Client: My target is a bacterial ABC transport system ATP-binding protein: MARALVKAPQIILADEPTAALDHNTSIEVLRVIEKIVKKGATMIMVTHNEEIARMADRIVRIKDGVVFSIKENEHPSLADELEW
My starting antibody Fv is: VH: QVQLPESGPRLVKPSETLSLTCSVSGESITNRYYAWTWIRQHPGKGLEWIGNIFSIGFTVYSPSLKTRLTISIDTSKNQFYLRLNSATAADTAVYYCARMPFVRVGVPLILTAIDVWGQGTTVTVSS VL: DIVMTQSPLSLPVTPGEPASISCRSSQSLVNFFGNNILDWYLQKPGQSPQLLIYLASKRFSGVPDRFSGSGSGTYFTLKISRVEAEDVGVYYCMQSNEMPPTFGQGTKVEIK

Predicted starting complex, target first:
């Protein structure tokens, strides 16, 4: 499970935001999230989708309830750059 | 019922480190729908937010305290901690641990409000 | 930082009568979703603060319906329709629309 973190001021949680959505609707949701973060919100996202995790500044991987890795992402992907 | 008792020394000498523990009971500190929060109340004054920690270890600090401040979490003990280095008389306050929920307002949830507060512990920094 | 200014700072009340407290913010508290990110707290004498209202107007669980919140943008009001003796204490507004969260200076409500 990967979580994405971005800068403050407001802190927002997106819990599996594209679950049960088709591809086009998922892209629209991710674009909205991108817009919110661009305005300065800090987004914590919980996702099982490794492609979506590429949008994050920081990826935290959890296994059996325990953090097992943290990776900083210097080049986060845009919603339109994802391949899924 | 969720409870958040604070503990730690009530008297701190200037230049020393102020250290507090919050022991969370009634729920797991790993619940992803909450942030764990420190707040202080200065004598005869209002409230000041100190910072948040999430179970994944992510922290957000008050800009005015950031250079002296560490908040940490121990999920195995269900506790989170406050360390404030180089204490001064201005750090004399009642310290609260608290819980901030993520509140649903649509697709995402927003971290807002403080729905559970500890009883508070007075820390005096004697100059 | 967003400055939160409460008025009045002291509010003597008579039980059974209404009371009103205002809170002004130096910036709009409306977030991207159109919500007003403003809370109200009561700190009764000798107690920790307790949440009354969140999102400007939503009453927290267990809070009596004589408490109501309203307002939008930069001006917010907490109203007590019929003050009871147990309502005394210091009332605080808080914003968390922008980090750091900031509180108003408090309004002390007391029986006259």
């Amino acid at each position: 499970m990967a979580r994405a973190l971005v800068k403050a001021p407001q802190i927002i949680l997106a819990d599996e935001p594209t679950a049960a959505l088709d591809h086009n609707t998922s892209i629209e949701v991710l674009r909205v999230i991108e817009k919110i973060v661009k305005k300065g919100a800090t987004m914590i996202m919980v996702t099982h989708n490794e492609e979506i995790a590429r949008m994050a500044d920081r990826i935290v991987r959890i296994k059996d309830g325990v953090v097992f890795s943290i990776k900083e992402n210097e080049h986060p992907s845009l919603a339109d750059e994802l391949e899924w | 019922q969720v409870q958040l008792p604070e503990s730690g020394p009530r008297l701190v000498k200037p230049s020393e480190t102020l250290s507090l523990t919050c022991s969370v009971s009634g729920e797991s500190i790993t619940n992803r729908y909450y942030a764990w929060t420190w707040i202080r109340q200065h004598p005869g004054k209002g409230l000041e937010w100190i910072g948040n920690i999430f179970s994944i270890g992510f922290t957000v600090y008050s800009p005015s305290l950031k250079t002296r401040l560490t908040i940490s979490i121990d999920t195995s003990k269900n506790q989170f901690y406050l360390r404030l280095n180089s204490a001064t008389a201005a750090d004399t306050a009642v310290y609260y641990c608290a819980r901030m929920p993520f509140v649903r307002v649509g697709v995402p949830l927003i971290l807002t409000a403080i729905d559970v507060w500890g009883q508070g512990t007075t820390v005096t920094v004697s100059s | 930082d967003i400055v939160m200014t409460q008025s009045p700072l002291s509010l003597p009340v008579t039980p059974g009568e209404p009371a009103s407290i205002s809170c002004r913010s130096s910036q709009s508290l409306v977030n991207f979703f159109g919500n007003n990110i403003l809370d109200w707290y009561l700190q009764k004498p000798g107690q920790s603060p307790q949440l009354l209202i969140y999102l400007a107007s939503k009453r927290f669980s267990g809070v009596p319906d004589r408490f109501s919140g309203s307002g939008s943008g930069t001006y917010f009001t907490l109203k007590i329709s019929r003050v009871e003796a147990e309502d005394v204490g210091v009332y605080y507004c808080m914003q968390s629309n922008e980090m750091p969260p900031t509180f108003g200076q408090g309004t002390k409500v007391e029986i006259k």

Consultant: All structures and outcomes here are computed predictions, untested by experiment.

Client: Numbering each chain sequentially, take heavy-chain Leu111 to Ile, in CDR-H3. The leucine packs against target Ile11 and shares a backbone hydrogen bond with it. How does this mutant rank?

Consultant: Level with the start in predicted binding, so the start remains the working design. Isoleucine keeps both interactions, probably because it is equally hydrophobic and the bond uses only backbone atoms.

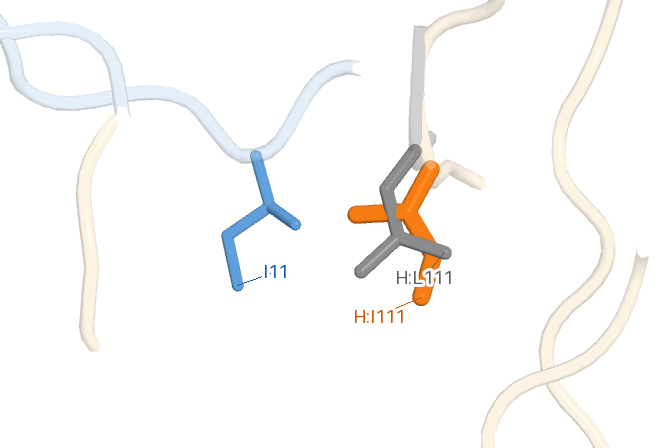
Heavy-chain Leu111 to Ile beside target Ile11, with the old side chain gray, the new orange and the target blue. Each close-up shows one of several predicted models, with close polar atoms joined by dashes; some don't hold up in repeat predictions, and the text doesn't count them.

Client: Should I expect a boost from heavy-chain Leu109 to Tyr with light-chain Met99 to Asp? Leu109 packs and backbone-bonds with target Leu13, while Met99 touches target Ala8, Pro9 and Ile11.

Consultant: No, expect no change. Tyr109 keeps both interactions, suggesting room for a ring. Asp99 reaches only Ala8, and heavy-chain Pro108 loses target Ile12, apparently at little net cost.

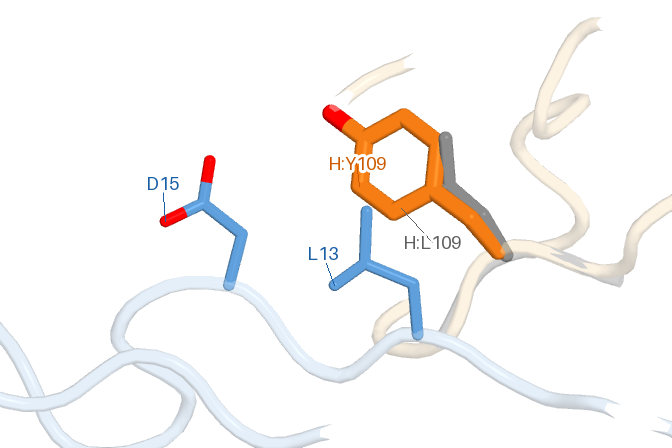
Heavy-chain Leu109 to Tyr near target Leu13 and Asp15.

Client: Would ordering heavy-chain Ile110 to Asp with light-chain Ile37 to Asn give me a better binder? Both graze target Gln10, and Ile110 also brushes Ile11.

Consultant: No, a far worse one is predicted, with no reliable pose. Such faint contacts don't explain that. These hydrophobic residues may support the antibody's own loops.

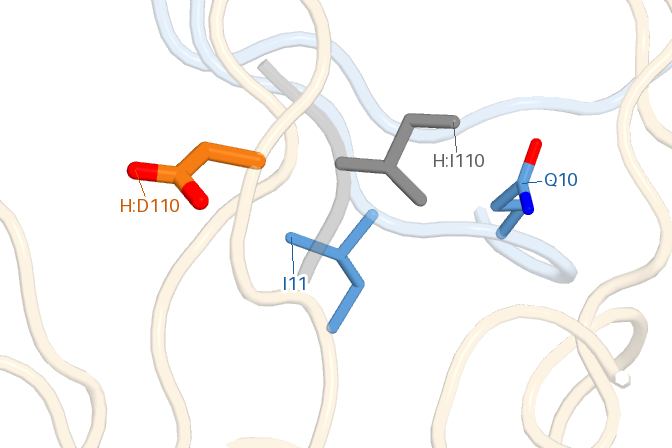
Heavy-chain Ile110 to Asp, overlaid on the working design's pose near target Gln10 and Ile11.

Client: Where does heavy-chain Phe102 to Glu with light-chain Phe32 to Met rank? Phe102 rests on the target strand at Ile11, Ile12 and Leu13, and Phe32 on target Lys35, Ile36 and Lys39.

Consultant: Far below the working design in the predictions, with its placement uncertain. Burying a charge against that hydrophobic strand is plausibly costly, though either swap could contribute.

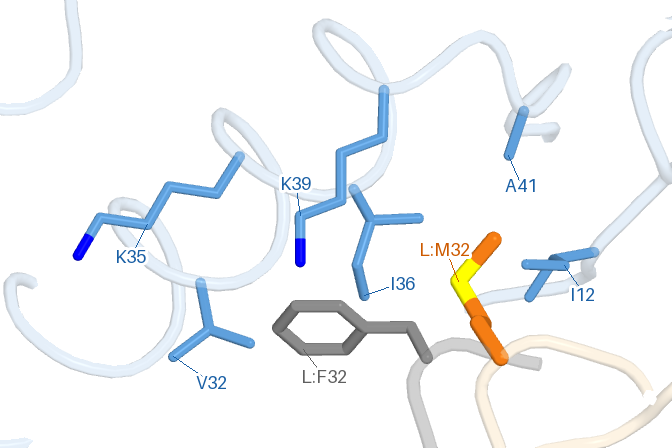
Light-chain Phe32 to Met near target Lys35, Ile36 and Lys39.

Client: Should heavy-chain Phe102 to Arg with heavy-chain Ile110 to Thr boost binding? Those are the strand-covering ring and the isoleucine brushing target Gln10 and Ile11.

Consultant: No, expect a steep decline, and no convincing complex. A positive charge seems no more welcome than a negative one, but polarity at 110 may also hurt.

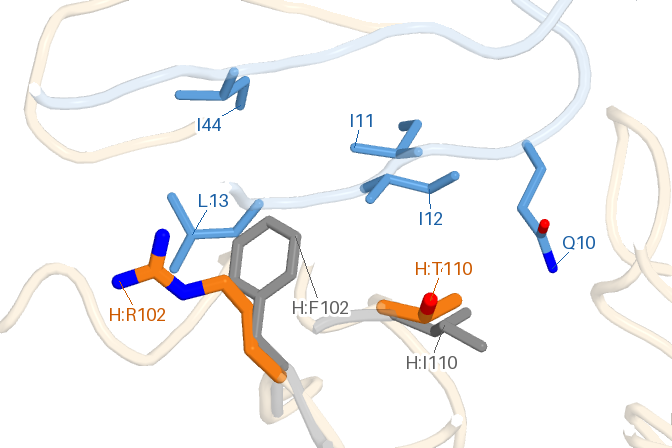
Heavy-chain Phe102 to Arg and Ile110 to Thr, overlaid on the working design's pose near target Gln10 through Leu13.

Client: Is heavy-chain Leu109 to Asn with Leu111 to Phe worth ordering? The leucines pack and backbone-bond with target Leu13 and Ile11, respectively.

Consultant: No, it is predicted to bind far worse and has no dependable pose. Asparagine may cover Leu13 poorly, or phenylalanine may crowd Ile11. Either could disturb the backbone pairing.

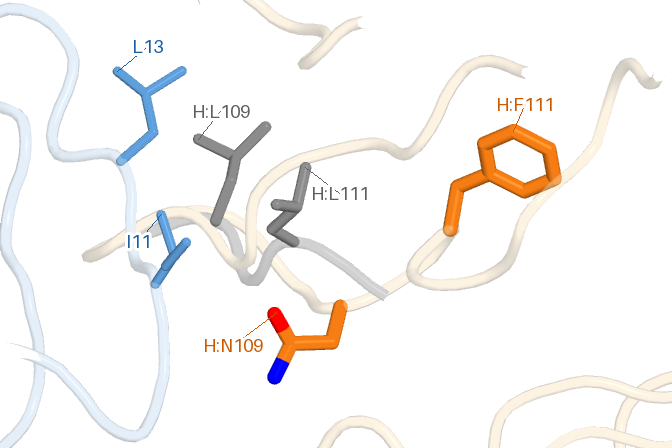
Heavy-chain Leu109 to Asn and Leu111 to Phe, overlaid on the working design's pose beside target Leu13 and Ile11.

Client: How would you rank heavy-chain Phe102 to Trp, on the strand, with light-chain Asn97 to Lys? The asparagine hydrogen-bonds to target Gln10.

Consultant: Far below the working design, as modelled, and without a trustworthy pose. Tryptophan may be too bulky despite being aromatic, or lysine may forfeit the hydrogen bond.

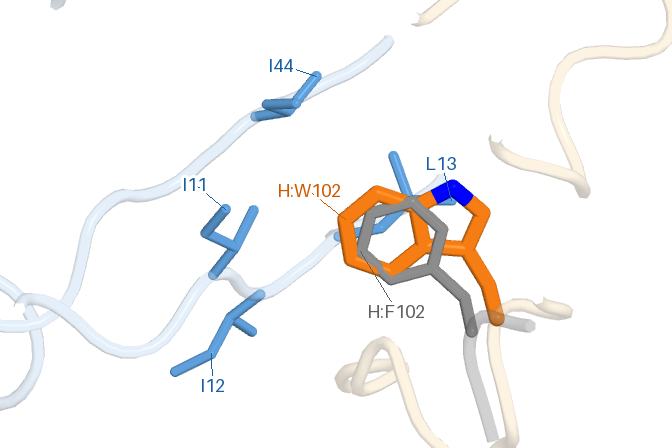
Heavy-chain Phe102 to Trp near target Ile11, Ile12, Leu13 and Ile44.

Client: Should I expect a gain from heavy-chain Phe58 to Thr with light-chain Phe33 to Tyr? They touch target Thr42 and Ile36, respectively.

Consultant: No, expect about the same binding. Thr58 makes no lasting contact, and Tyr33 only skims Ile36. However, heavy-chain Pro108 gains target Ala14 and Met43, and light-chain Phe32 gains target Ile12, which may compensate.

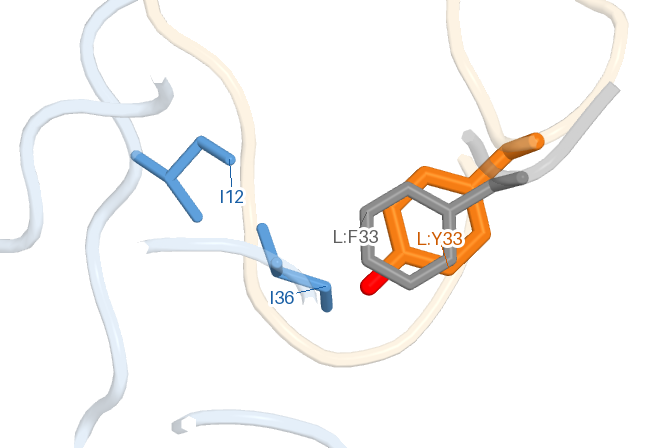
Light-chain Phe33 to Tyr near target Ile12 and Ile36.

Client: Would heavy-chain Phe102 to Ile with light-chain Phe33 to Tyr give me a better binder? The original rings meet the target strand and target Ile36, respectively.

Consultant: No, a much weaker one is predicted, with no settled pose. Tyr33 is tolerated in the previous mutant, so suspicion falls on Ile102. Hydrophobicity alone seems insufficient there, and the flat ring probably matters.

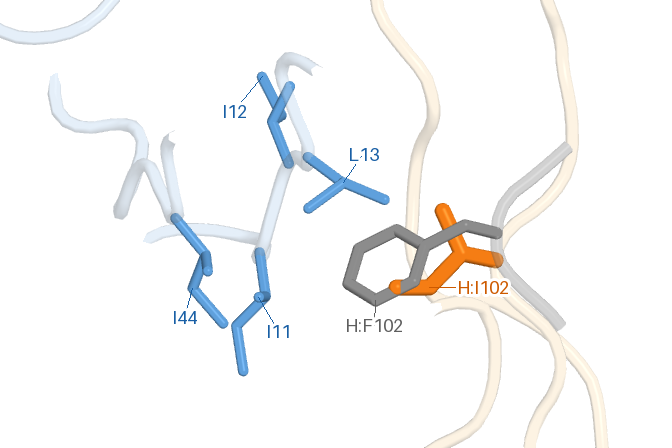
Heavy-chain Phe102 to Ile near target Ile11, Ile12, Leu13 and Ile44.

Client: Where does light-chain Phe33 to Ile with Met99 to Asn stand? Phe33 touches target Ile36, and Met99 touches target Ala8, Pro9 and Ile11.

Consultant: Level with the working design in predicted binding. Ile33 loses steady contact, Asn99 just brushes Ala8 and Pro9, and light-chain Phe32 picks up target Ile12. Both swapped positions look forgiving.

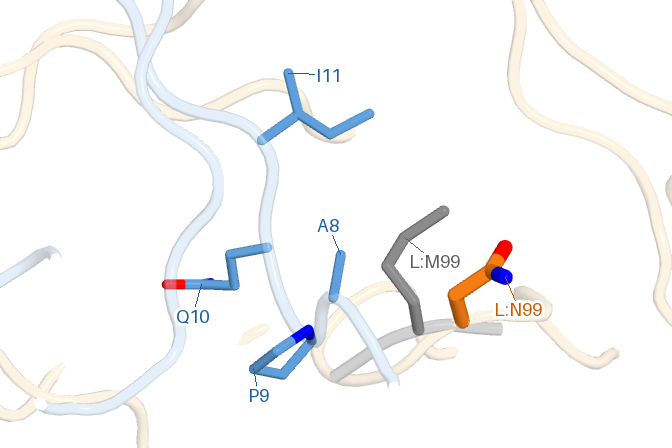
Light-chain Met99 to Asn near target Ala8 through Ile11.

Client: Is a boost likely from heavy-chain Ile56 to Leu with Phe102 to Gln? Ile56 lightly touches target Val60, Ile62 and Val67, while Phe102 covers Ile11 through Leu13.

Consultant: No, expect a large decline, with the docking unresolved. The leucine is a conservative change, so a polar amide against the hydrophobic strand is the likelier cause.

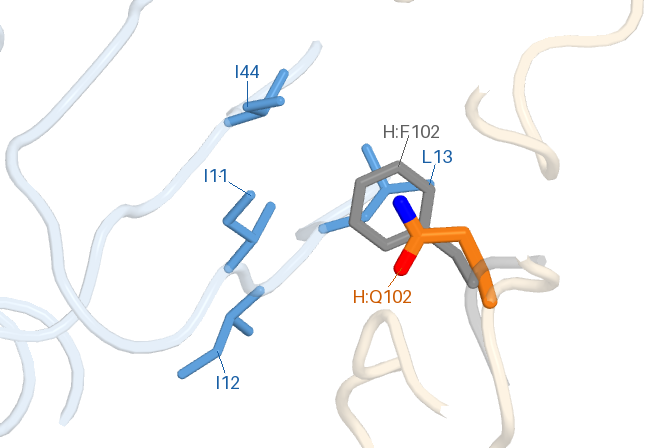
Heavy-chain Phe102 to Gln near target Ile11, Ile12, Leu13 and Ile44.

Client: Would I do better ordering heavy-chain Tyr33 to Lys with Phe102 to Met? Tyr33 packs against target Leu13 and Asp15 and hydrogen-bonds to Asp15, near Phe102's patch.

Consultant: No, predicted binding is worse, though the drop is smaller than for the other Phe102 mutants so far. The pose remains doubtful. Flexible methionine might partly replace the ring, or lysine might favor Asp15, but I can't separate their effects.

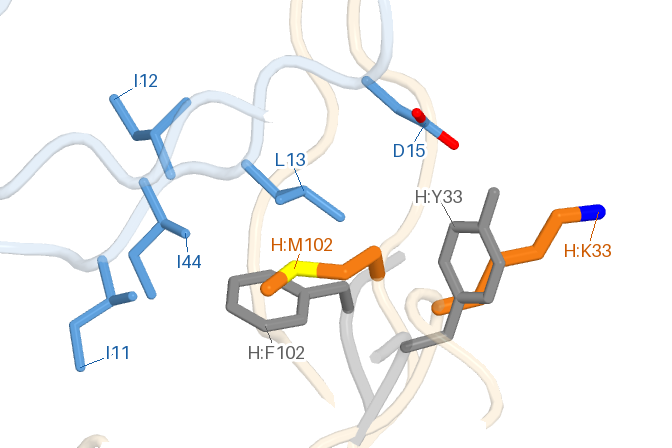
Heavy-chain Phe102 to Met and Tyr33 to Lys near target Ile11, Leu13 and Asp15.

Client: How does heavy-chain Leu109 to Phe with light-chain Pro100 to Tyr rank? Leu109 packs and backbone-bonds with target Leu13, and Pro100 has no regular target contact.

Consultant: Above the working design in the predictions, so both swaps carry forward. Phe109 keeps both interactions, and Tyr100 reaches target Ala8. Broader packing may help, but neither earns sole credit, especially as the earlier mutant with tyrosine at 109 comes out level.

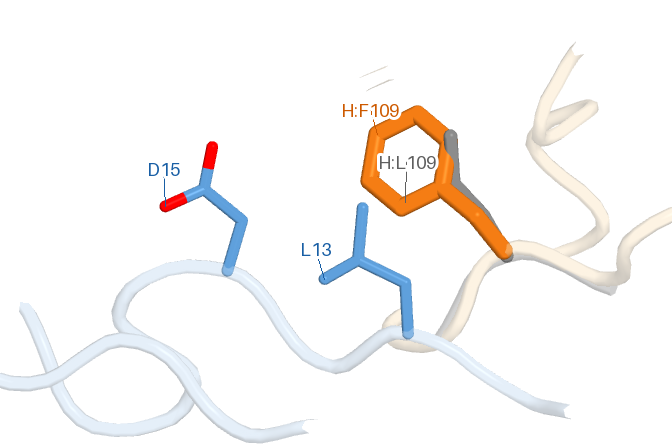
Heavy-chain Leu109 to Phe near target Leu13 and Asp15.

Client: Should heavy-chain Pro108 to Val with Leu111 to Ala improve on that? Pro108 touches target Ile12, and Leu111 packs and backbone-bonds with target Ile11.

Consultant: No, expect no change, so the working design stays. Val108 still touches Ile12, while Ala111 loses the packing but keeps the hydrogen bond. That suggests the backbone matters more than the side chain at 111.

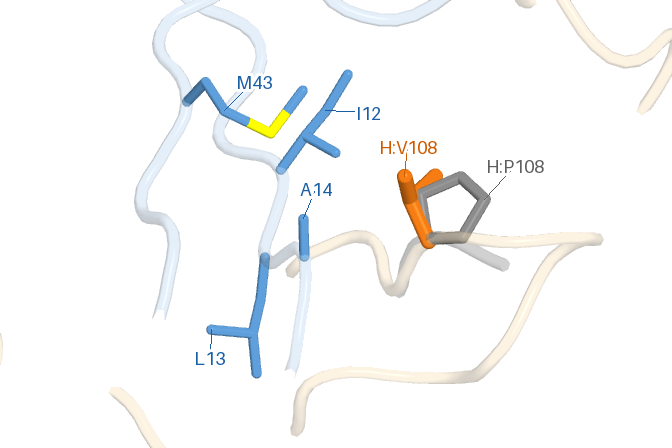
Heavy-chain Pro108 to Val near target Ile12, Ala14 and Met43.

Client: Would ordering heavy-chain Phe102 to Val with light-chain Tyr100 to Met get me a better binder? Those rings contact the target strand and target Ala8, respectively.

Consultant: No, a far poorer one is predicted, with no credible pose. Valine probably leaves the strand poorly covered, though losing Tyr100 could contribute.

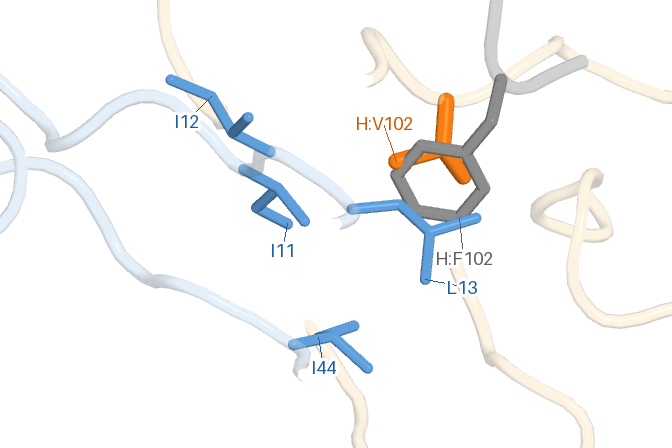
Heavy-chain Phe102 to Val near target Ile11, Ile12, Leu13 and Ile44.

Client: How does heavy-chain Pro108 to Leu rank alone? The proline touches target Ile12.

Consultant: Higher in predicted binding, making it the working design. Leu108 keeps Ile12 and adds target Ala14 and the helix residue Ile33. It probably fills a hydrophobic space between strand and helix that proline and valine are too short to span.

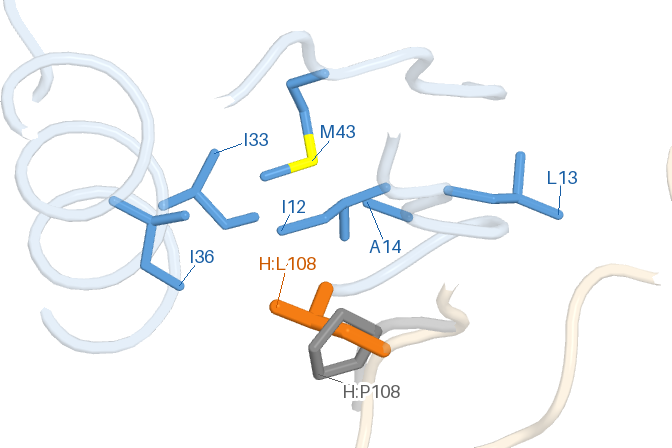
Heavy-chain Pro108 to Leu near target Ile12, Ala14 and Ile33.

Client: Should I expect a boost from light-chain Asn31 to Asp with Phe32 to Ile? Asn31 grazes target Gln10, and Phe32 now touches target Ile36 and Lys39.

Consultant: Yes, a boost is predicted, and both swaps are kept. Asp31 packs against Gln10 and hydrogen-bonds to it, while Ile32 holds Ile36 but gives up Lys39. A carboxylate is a good acceptor for glutamine's amide, which may explain the gain, though neither swap appears alone.

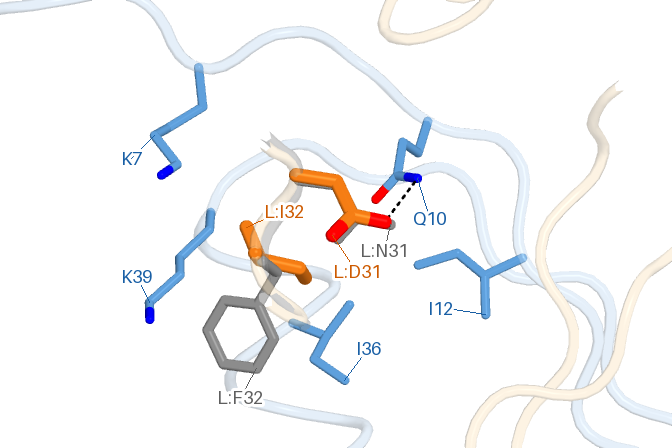
Light-chain Asn31 to Asp and Phe32 to Ile near target Gln10, Ile36 and Lys39.

Client: Which design is best overall?

Consultant: That last mutant, which has a confidently modelled interface and is predicted to bind far better than the start. It carries heavy-chain Leu108 and Phe109, plus light-chain Asp31, Ile32 and Tyr100, although Tyr100's contact with target Ala8 does not persist.

Its sequence is: VH: QVQLPESGPRLVKPSETLSLTCSVSGESITNRYYAWTWIRQHPGKGLEWIGNIFSIGFTVYSPSLKTRLTISIDTSKNQFYLRLNSATAADTAVYYCARMPFVRVGVLFILTAIDVWGQGTTVTVSS VL: DIVMTQSPLSLPVTPGEPASISCRSSQSLVDIFGNNILDWYLQKPGQSPQLLIYLASKRFSGVPDRFSGSGSGTYFTLKISRVEAEDVGVYYCMQSNEMYPTFGQGTKVEIK

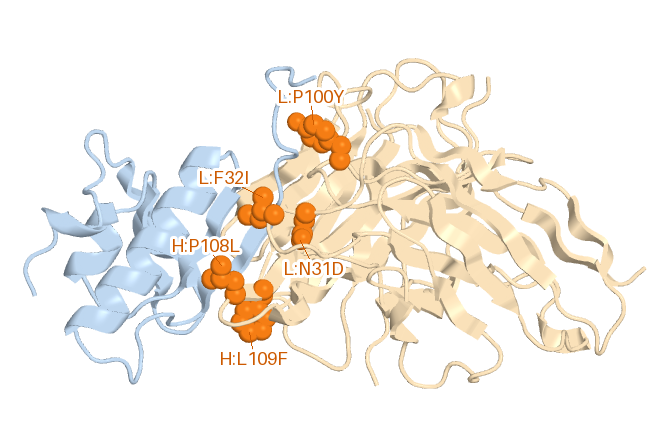
The final complex, with the target pale blue, the binder pale orange and changed side chains as orange spheres.

Client: What does this target want from a binder?

Consultant: The predictions favor a CDR-H3 that pairs with the target's hydrophobic strand, through backbone bonds from heavy-chain 109 to Leu13 and 111 to Ile11. On the heavy chain, they favor phenylalanine at 102, leucine at 108 to reach the helix, a large hydrophobic residue at 109 and a small or medium aliphatic one at 111.

Around that core, the best model has heavy-chain Arg32 salt-bridging and Tyr33 hydrogen-bonding to target Asp15, and heavy-chain Phe54 packing against target Ile11 and Ile44. It also favors an acceptor at light-chain 31 for target Gln10 and a hydrophobic residue at light-chain 32 for target Ile36. Heavy-chain 58 and light-chain 33 and 99 look more permissive.

The predictions argue against replacing heavy-chain Phe102, making heavy-chain 110 polar, or combining a polar 109 with a bulky 111 on that chain. Those warnings all come from paired swaps, but Phe102 is the most consistent case: every mutant lacking it is predicted to bind worse.